# Substitutions in a nanobody designed against immunity protein 7

The surface covered by the binder was a patch of strands and adjoining loops on immunity protein 7 of a Thermomonosporaceae polymorphic toxin system. It combined aromatic and aliphatic side chains with amides and acidic groups. The binder was a nanobody (VHH) of 113 residues. All structures and changes in binding were computational predictions, and none was checked by experiment.

Target sequence: MAEWALRAETAAGRSYDAPNEALLLRLLGELGPGNQFLVVDRLDAPNDQHYMQIYRELDGTYTIEYRTGAADQHFETGAADLRQTFTVLTGWATGSPDWREGHDWRQWPVP

Starting binder: QVQLVESGGGLVQPGRSLRLSCAASGYTVSNYWNAWYRQAPGKQRELVASIDTYGITNYADSVKGRFTISRDNGKNTVYLQMNSLKPEDTAVYYCNVHGRVYWGQGTQVTVSS

Residues were numbered sequentially along each chain, not by an antibody scheme. Initially, the binder's CDR1 lay against target Ala11, Phe37 and Tyr55, its CDR2 met the loop from Pro33 to Gln36, and its CDR3 extended across the strands to Trp108. Each mutant was made from, and compared with, the best design so far, termed the parent.

## 1. T53N+Y54V

T53N+Y54V yielded a binder predicted to grip the target about as firmly as the parent. In CDR2, Thr53 had hydrogen-bonded to target Gln36, and Tyr54 had rested against target Pro33 and Leu58. Both replacements contacted only Leu58. A new contact between binder Leu47 and target Gly13 may have offset the losses. The parent was retained.

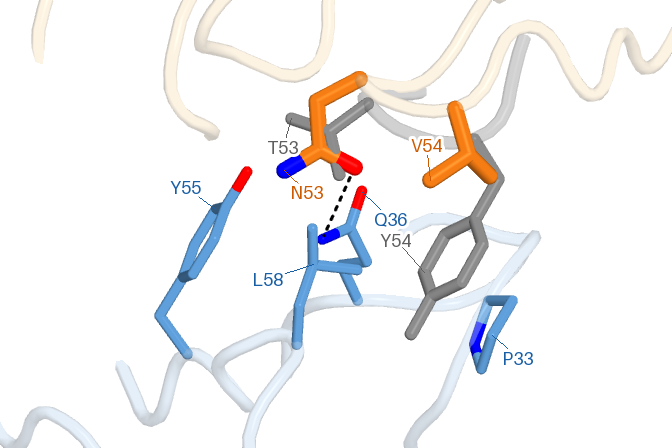
T53N+Y54V near target Pro33, Gln36 and Leu58, with old side chains gray, new ones orange and target residues blue. Dashes in these pictures mark polar contacts in a single prediction; the text goes by what most predictions agree on, which may be fewer bonds.

## 2. D52L+H98W

On this prediction, D52L+H98W would make binding far weaker, and the pair was discarded. Binder Asp52 had hydrogen-bonded to the backbone of target Gly34, and His98 in CDR3 to target Glu65. No reliable pose emerged, so lost polar bonding and added bulk remained only possible causes.

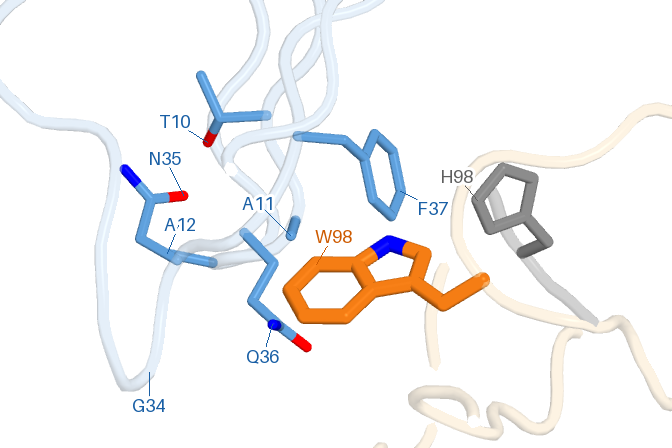
H98W, overlaid on the parent's pose, near target Gly34, Gln36 and Phe37.

## 3. Y54F+R100L

The Y54F+R100L mutant was expected to bind much less avidly than the parent and was rejected. The first substitution removed only a hydroxyl. The second removed the charge of CDR3's Arg100, which had formed a salt bridge with target Asp41 while lying against Val39 and Tyr51. The mutant could not be placed with confidence.

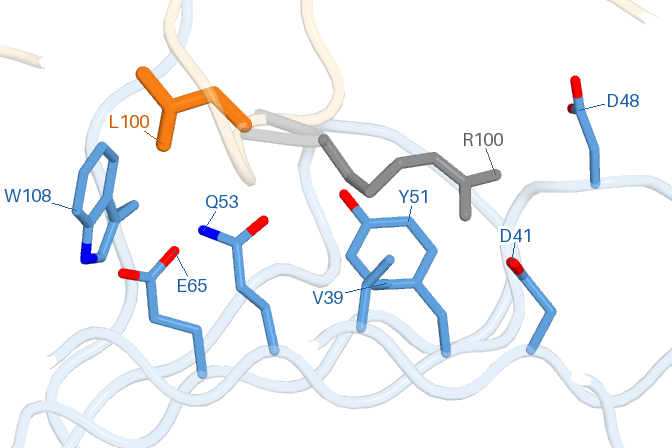
R100L, overlaid on the parent's pose, near target Val39, Asp41 and Tyr51.

## 4. Y32F

Predicted affinity following Y32F was roughly maintained. Tyr32 in CDR1 had only grazed target Tyr55, and phenylalanine made no persistent contact, suggesting that the hydroxyl mattered little. Binder Trp33 lost its backbone hydrogen bond to Tyr55 without evident cost. The parent stayed unchanged.

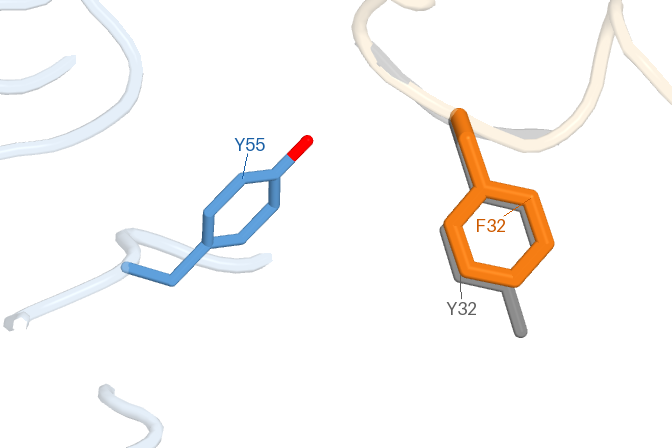
Y32F beside target Tyr55.

## 5. R100L

The verdict for R100L alone was that modelled binding deteriorated sharply. This substitution was therefore sufficient, without Y54F, to leave no credible pose, and it was dropped. Leucine could offer nonpolar surface to target Val39 and Tyr51, but no charge to complement Asp41.

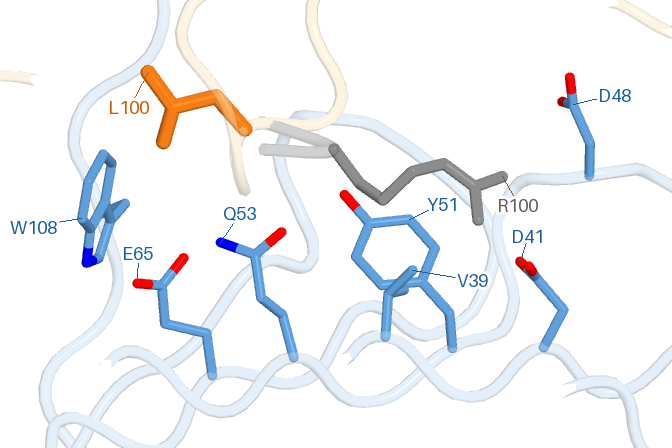
R100L, overlaid on the parent's pose, near target Asp41, Tyr51 and Gln53.

## 6. V101H

With V101H, the computed association with the target improved. Val101 in CDR3 had simply leaned on target Trp108. Histidine packed against both Trp108 and Glu65 and hydrogen-bonded to each, suggesting that a polar ring suited this partly aromatic, partly acidic site. Binder His98 gained a hydrogen bond to target Glu57, while binder Trp33 lost contact with Ala11 and Asn58 its bond to Gly34. This mutant became the parent.

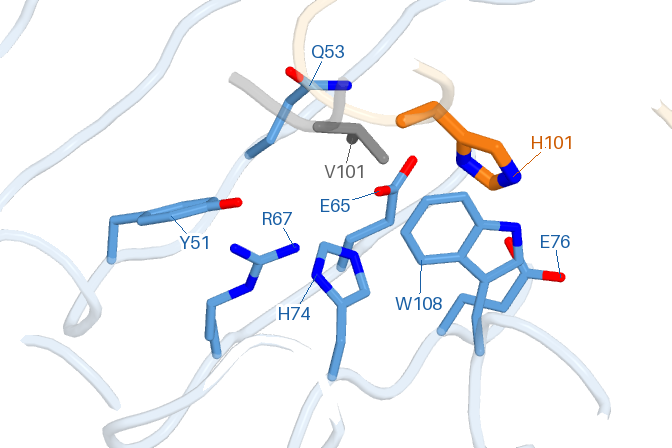
V101H near target Glu65 and Trp108.

## 7. H98F+G99N

H98F+G99N produced a binder predicted to hold the target less firmly than the parent. Binder Phe98 kept a backbone bond to target Gln53 and reached Trp108, but gave up histidine's contacts with Tyr55, Thr63 and Glu57. Asn99, replacing a glycine that had scarcely touched the target, met Phe37 and hydrogen-bonded to Gln53. Binder Arg100 and His101 lost bonds to Gln53 and Glu65, respectively. The losses apparently outweighed the gains, and neither substitution was kept.

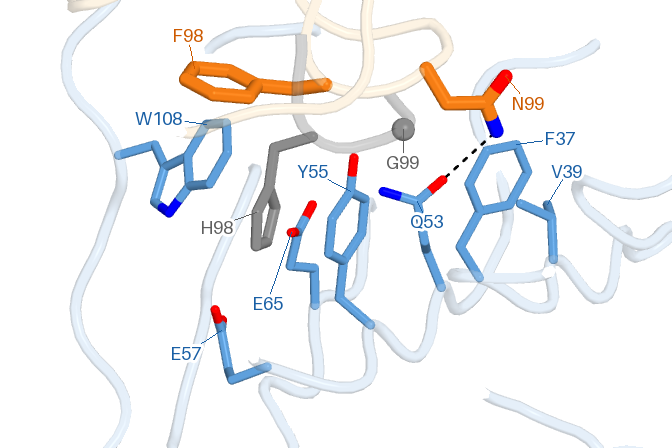
H98F+G99N near target Phe37, Gln53, Tyr55 and Glu57.

## 8. R100S

R100S would, by this prediction, weaken binding greatly. In the current parent, Arg100 formed salt bridges with both Glu9 and Asp41 of the target. Serine was polar but short and uncharged, and gave no dependable pose. Polarity alone seemed insufficient, and the mutant was rejected.

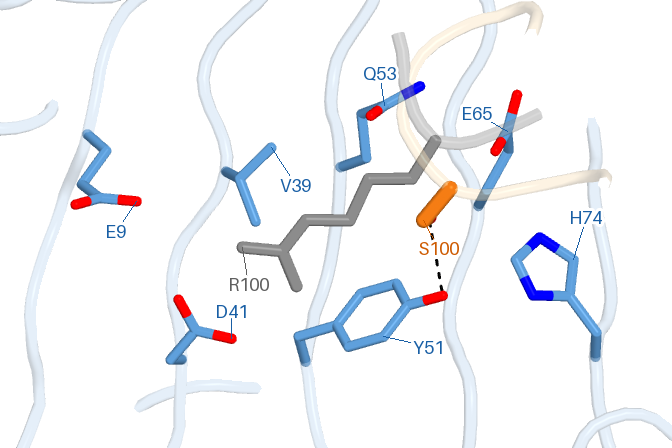
R100S near target Glu9, Asp41 and Tyr51.

## 9. H98L+Y102V

The binder with H98L+Y102V was expected to bind far less avidly than the parent. Leucine could not reproduce His98's hydrogen bond to target Glu57, and valine lacked the ring that CDR3's Tyr102 had laid against target Trp108. Either loss might have explained the absence of a convincing pose, and both substitutions were discarded.

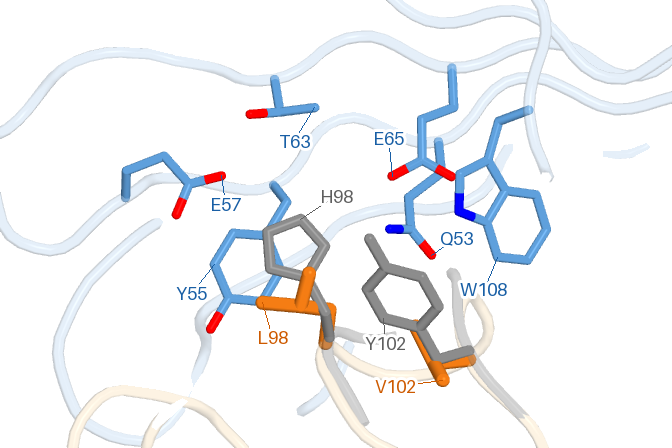
H98L+Y102V, overlaid on the parent's pose, near target Glu57 and Trp108.

## 10. G99H+R100M

Computed affinity following G99H+R100M fell steeply, and the parent stood. Methionine approached arginine's length but offered no charge to target Glu9 or Asp41, consistent with the earlier neutral replacements. With the pose unresolved, the effect of binder His99 could not be separated.

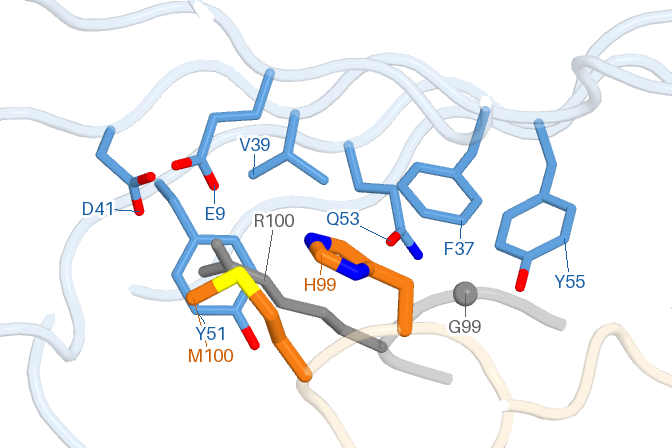
G99H+R100M near target Glu9, Phe37 and Asp41.

## 11. R100E

For R100E, the result was a severe deterioration in predicted binding. Glutamate put a negative charge where arginine had paired with target Glu9 and Asp41. Repulsion was plausible, although no trustworthy pose was available to show it. The substitution was not kept.

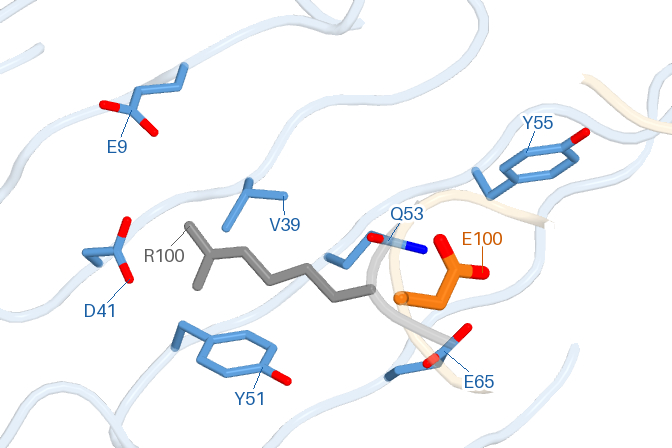
R100E, overlaid on the parent's pose, near target Glu9 and Asp41.

## 12. G99P+Y102S

With G99P+Y102S, the modelled association deteriorated greatly, and the mutant was set aside. Proline would have constrained the CDR3 backbone and removed an amide hydrogen, while serine removed the ring facing target Trp108. The uncertain placement did not distinguish between these explanations.

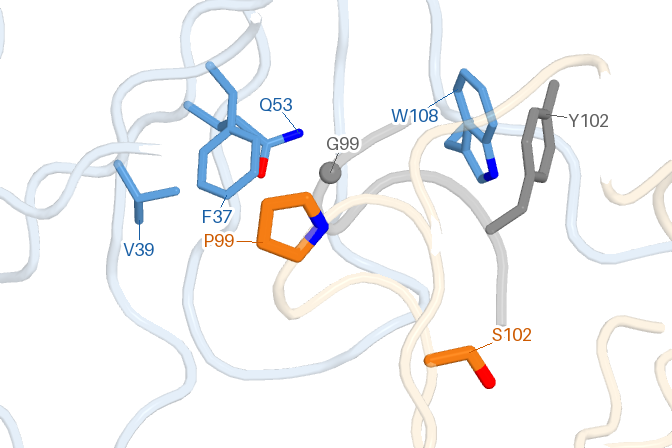
G99P+Y102S near target Phe37, Gln53 and Trp108.

## 13. Y54W+G99Y

Y54W+G99Y gave a binder predicted to grip the target more firmly than the parent. Binder Trp54 kept tyrosine's contacts with target Pro33 and Leu58 and extended to Gly32, Gln36, Arg56 and Glu57. Where glycine had offered almost nothing, binder Tyr99 covered target Phe37 and Val39, hydrogen-bonded to Glu9 and made a backbone bond to Tyr55.

Binder His98 also gained a backbone bond to Tyr55 and packing against Glu65 and Trp108, but released Glu57, and binder Trp33 lost its hold on Tyr55. Both larger rings appeared to occupy unused surface, although neither was tested alone. The pair was carried forward.

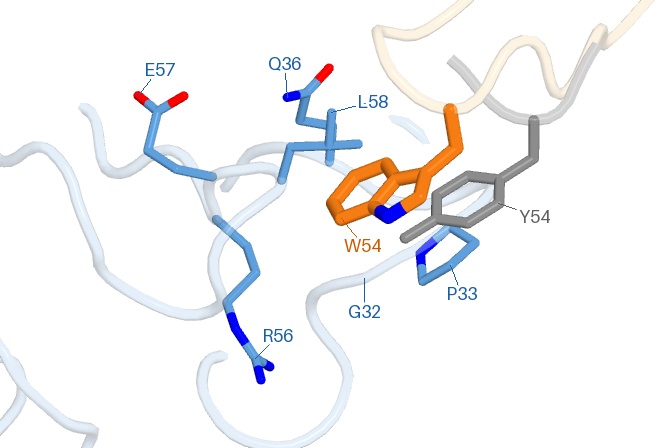
Y54W near target Gly32, Pro33, Gln36, Arg56, Glu57 and Leu58.

## 14. R100E+H101Y

On this prediction, R100E+H101Y would leave binding much weaker. The charge reversal again faced target Glu9 and Asp41, while tyrosine replaced a histidine that now contacted target His74 and Trp108. Since R100E alone had already disrupted the pose, this rejected mutant revealed little about binder Tyr101.

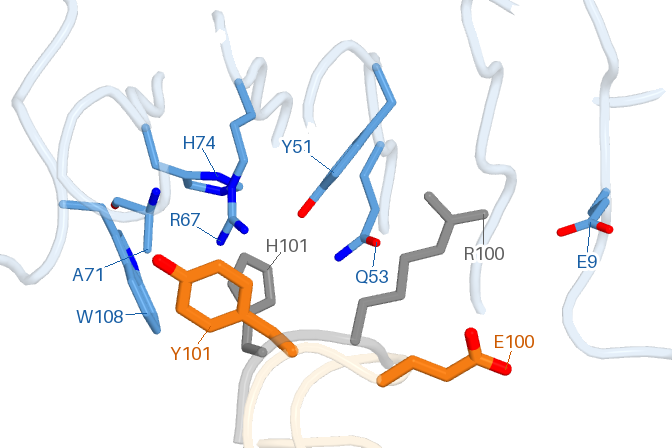
R100E+H101Y, overlaid on the parent's pose, near target Glu9, His74 and Trp108.

## 15. W33Y+W54D

The W33Y+W54D mutant was expected to bind much less avidly than the parent and was discarded. Tyrosine shrank the CDR1 ring that rested on target Phe37. Aspartate replaced the broad CDR2 indole with a small charged group near target Glu57. Lost packing or repulsion may have contributed, but no reliable pose was found.

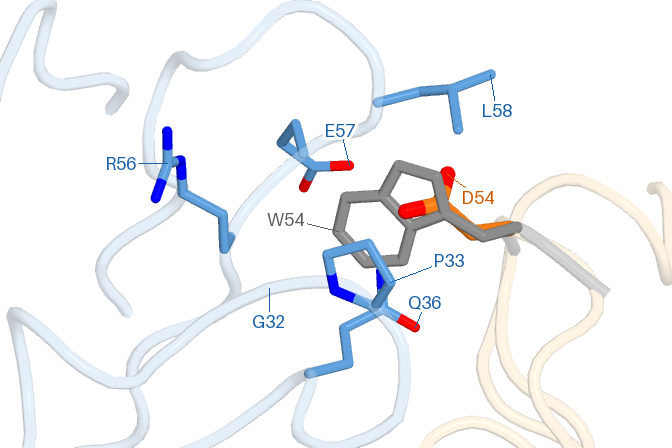
W54D, overlaid on the parent's pose, near target Pro33, Glu57 and Leu58.

## 16. D52Y+H98Y

Predicted affinity following D52Y+H98Y decreased sharply, leaving the parent in place. Binder Asp52 had bonded to target Gly34 and touched Gln36, while His98 had sat among target Tyr55, Glu65 and Trp108. Tyrosine may have crowded either site, although the mutant gave no secure pose in which to check this.

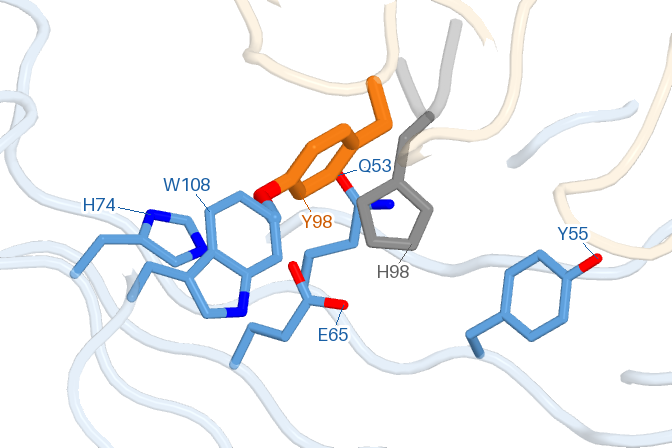
H98Y near target Tyr55, Glu65 and Trp108.

## 17. H98N+R100K

The outcome for H98N+R100K was that modelled binding improved. Binder Asn98 kept the backbone bond and packing with target Tyr55 but relinquished Glu65 and Trp108. Lys100 preserved the salt bridge to target Asp41 and the contact with Tyr51, lost the bridge to Glu9, and added packing against Val39 and Gln53 and a backbone bond to Gln53.

Binder His101 exchanged packing on target His74 for Glu65, and Tyr99 lost its backbone bond to Tyr55. The smaller side chains may have let CDR3 settle more closely while retaining its positive charge, but their contributions were not isolated. Both were kept.

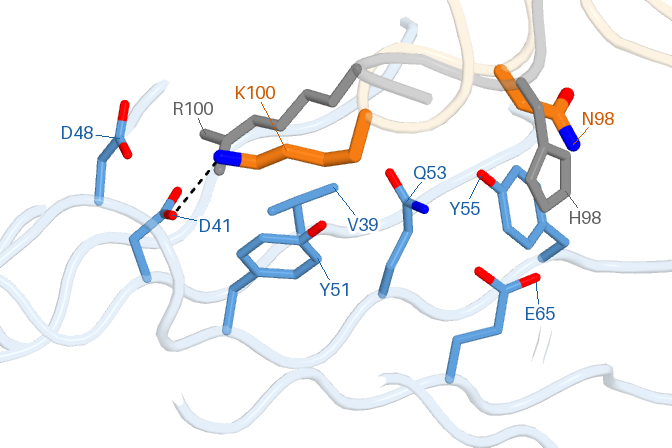
H98N+R100K near target Val39, Asp41, Gln53 and Tyr55.

## What the predictions favored

The best design carried Y54W+H98N+G99Y+R100K+V101H. Its interface was modelled with confidence, and it was predicted to bind far more strongly than the starting nanobody.

Final binder: QVQLVESGGGLVQPGRSLRLSCAASGYTVSNYWNAWYRQAPGKQRELVASIDTWGITNYADSVKGRFTISRDNGKNTVYLQMNSLKPEDTAVYYCNVNYKHYWGQGTQVTVSS

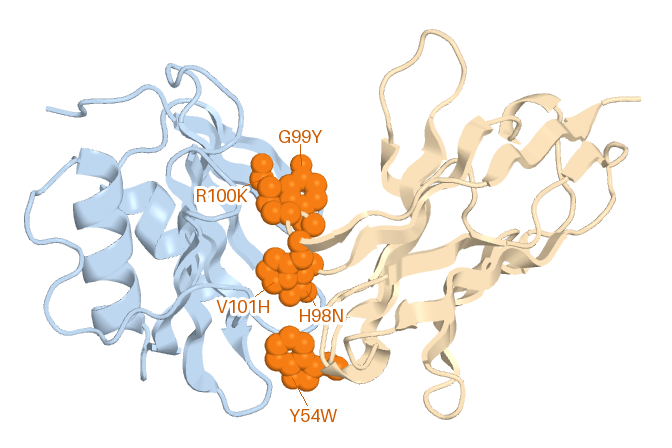
The final complex, with the target pale blue, the binder pale orange and substituted side chains as orange spheres.

The predictions most clearly favored a long, positively charged side chain at binder position 100, facing target Asp41. Histidine at 101 suited target Glu65 and Trp108. Tested together, tryptophan at 54 and tyrosine at 99 were favored for covering the target around Pro33 and Leu58 and around Phe37 and Val39, respectively. Binder position 98 accommodated the polar residues histidine and asparagine beside target Tyr55.

The predictions argued against neutral or acidic residues at binder position 100. More tentatively, because the evidence came from paired substitutions, they disfavored leucine or larger rings at 98, proline at 99 and aspartate at 54, and supported retaining binder Trp33 against Phe37, Asp52 against Gly34 and Tyr102 against Trp108.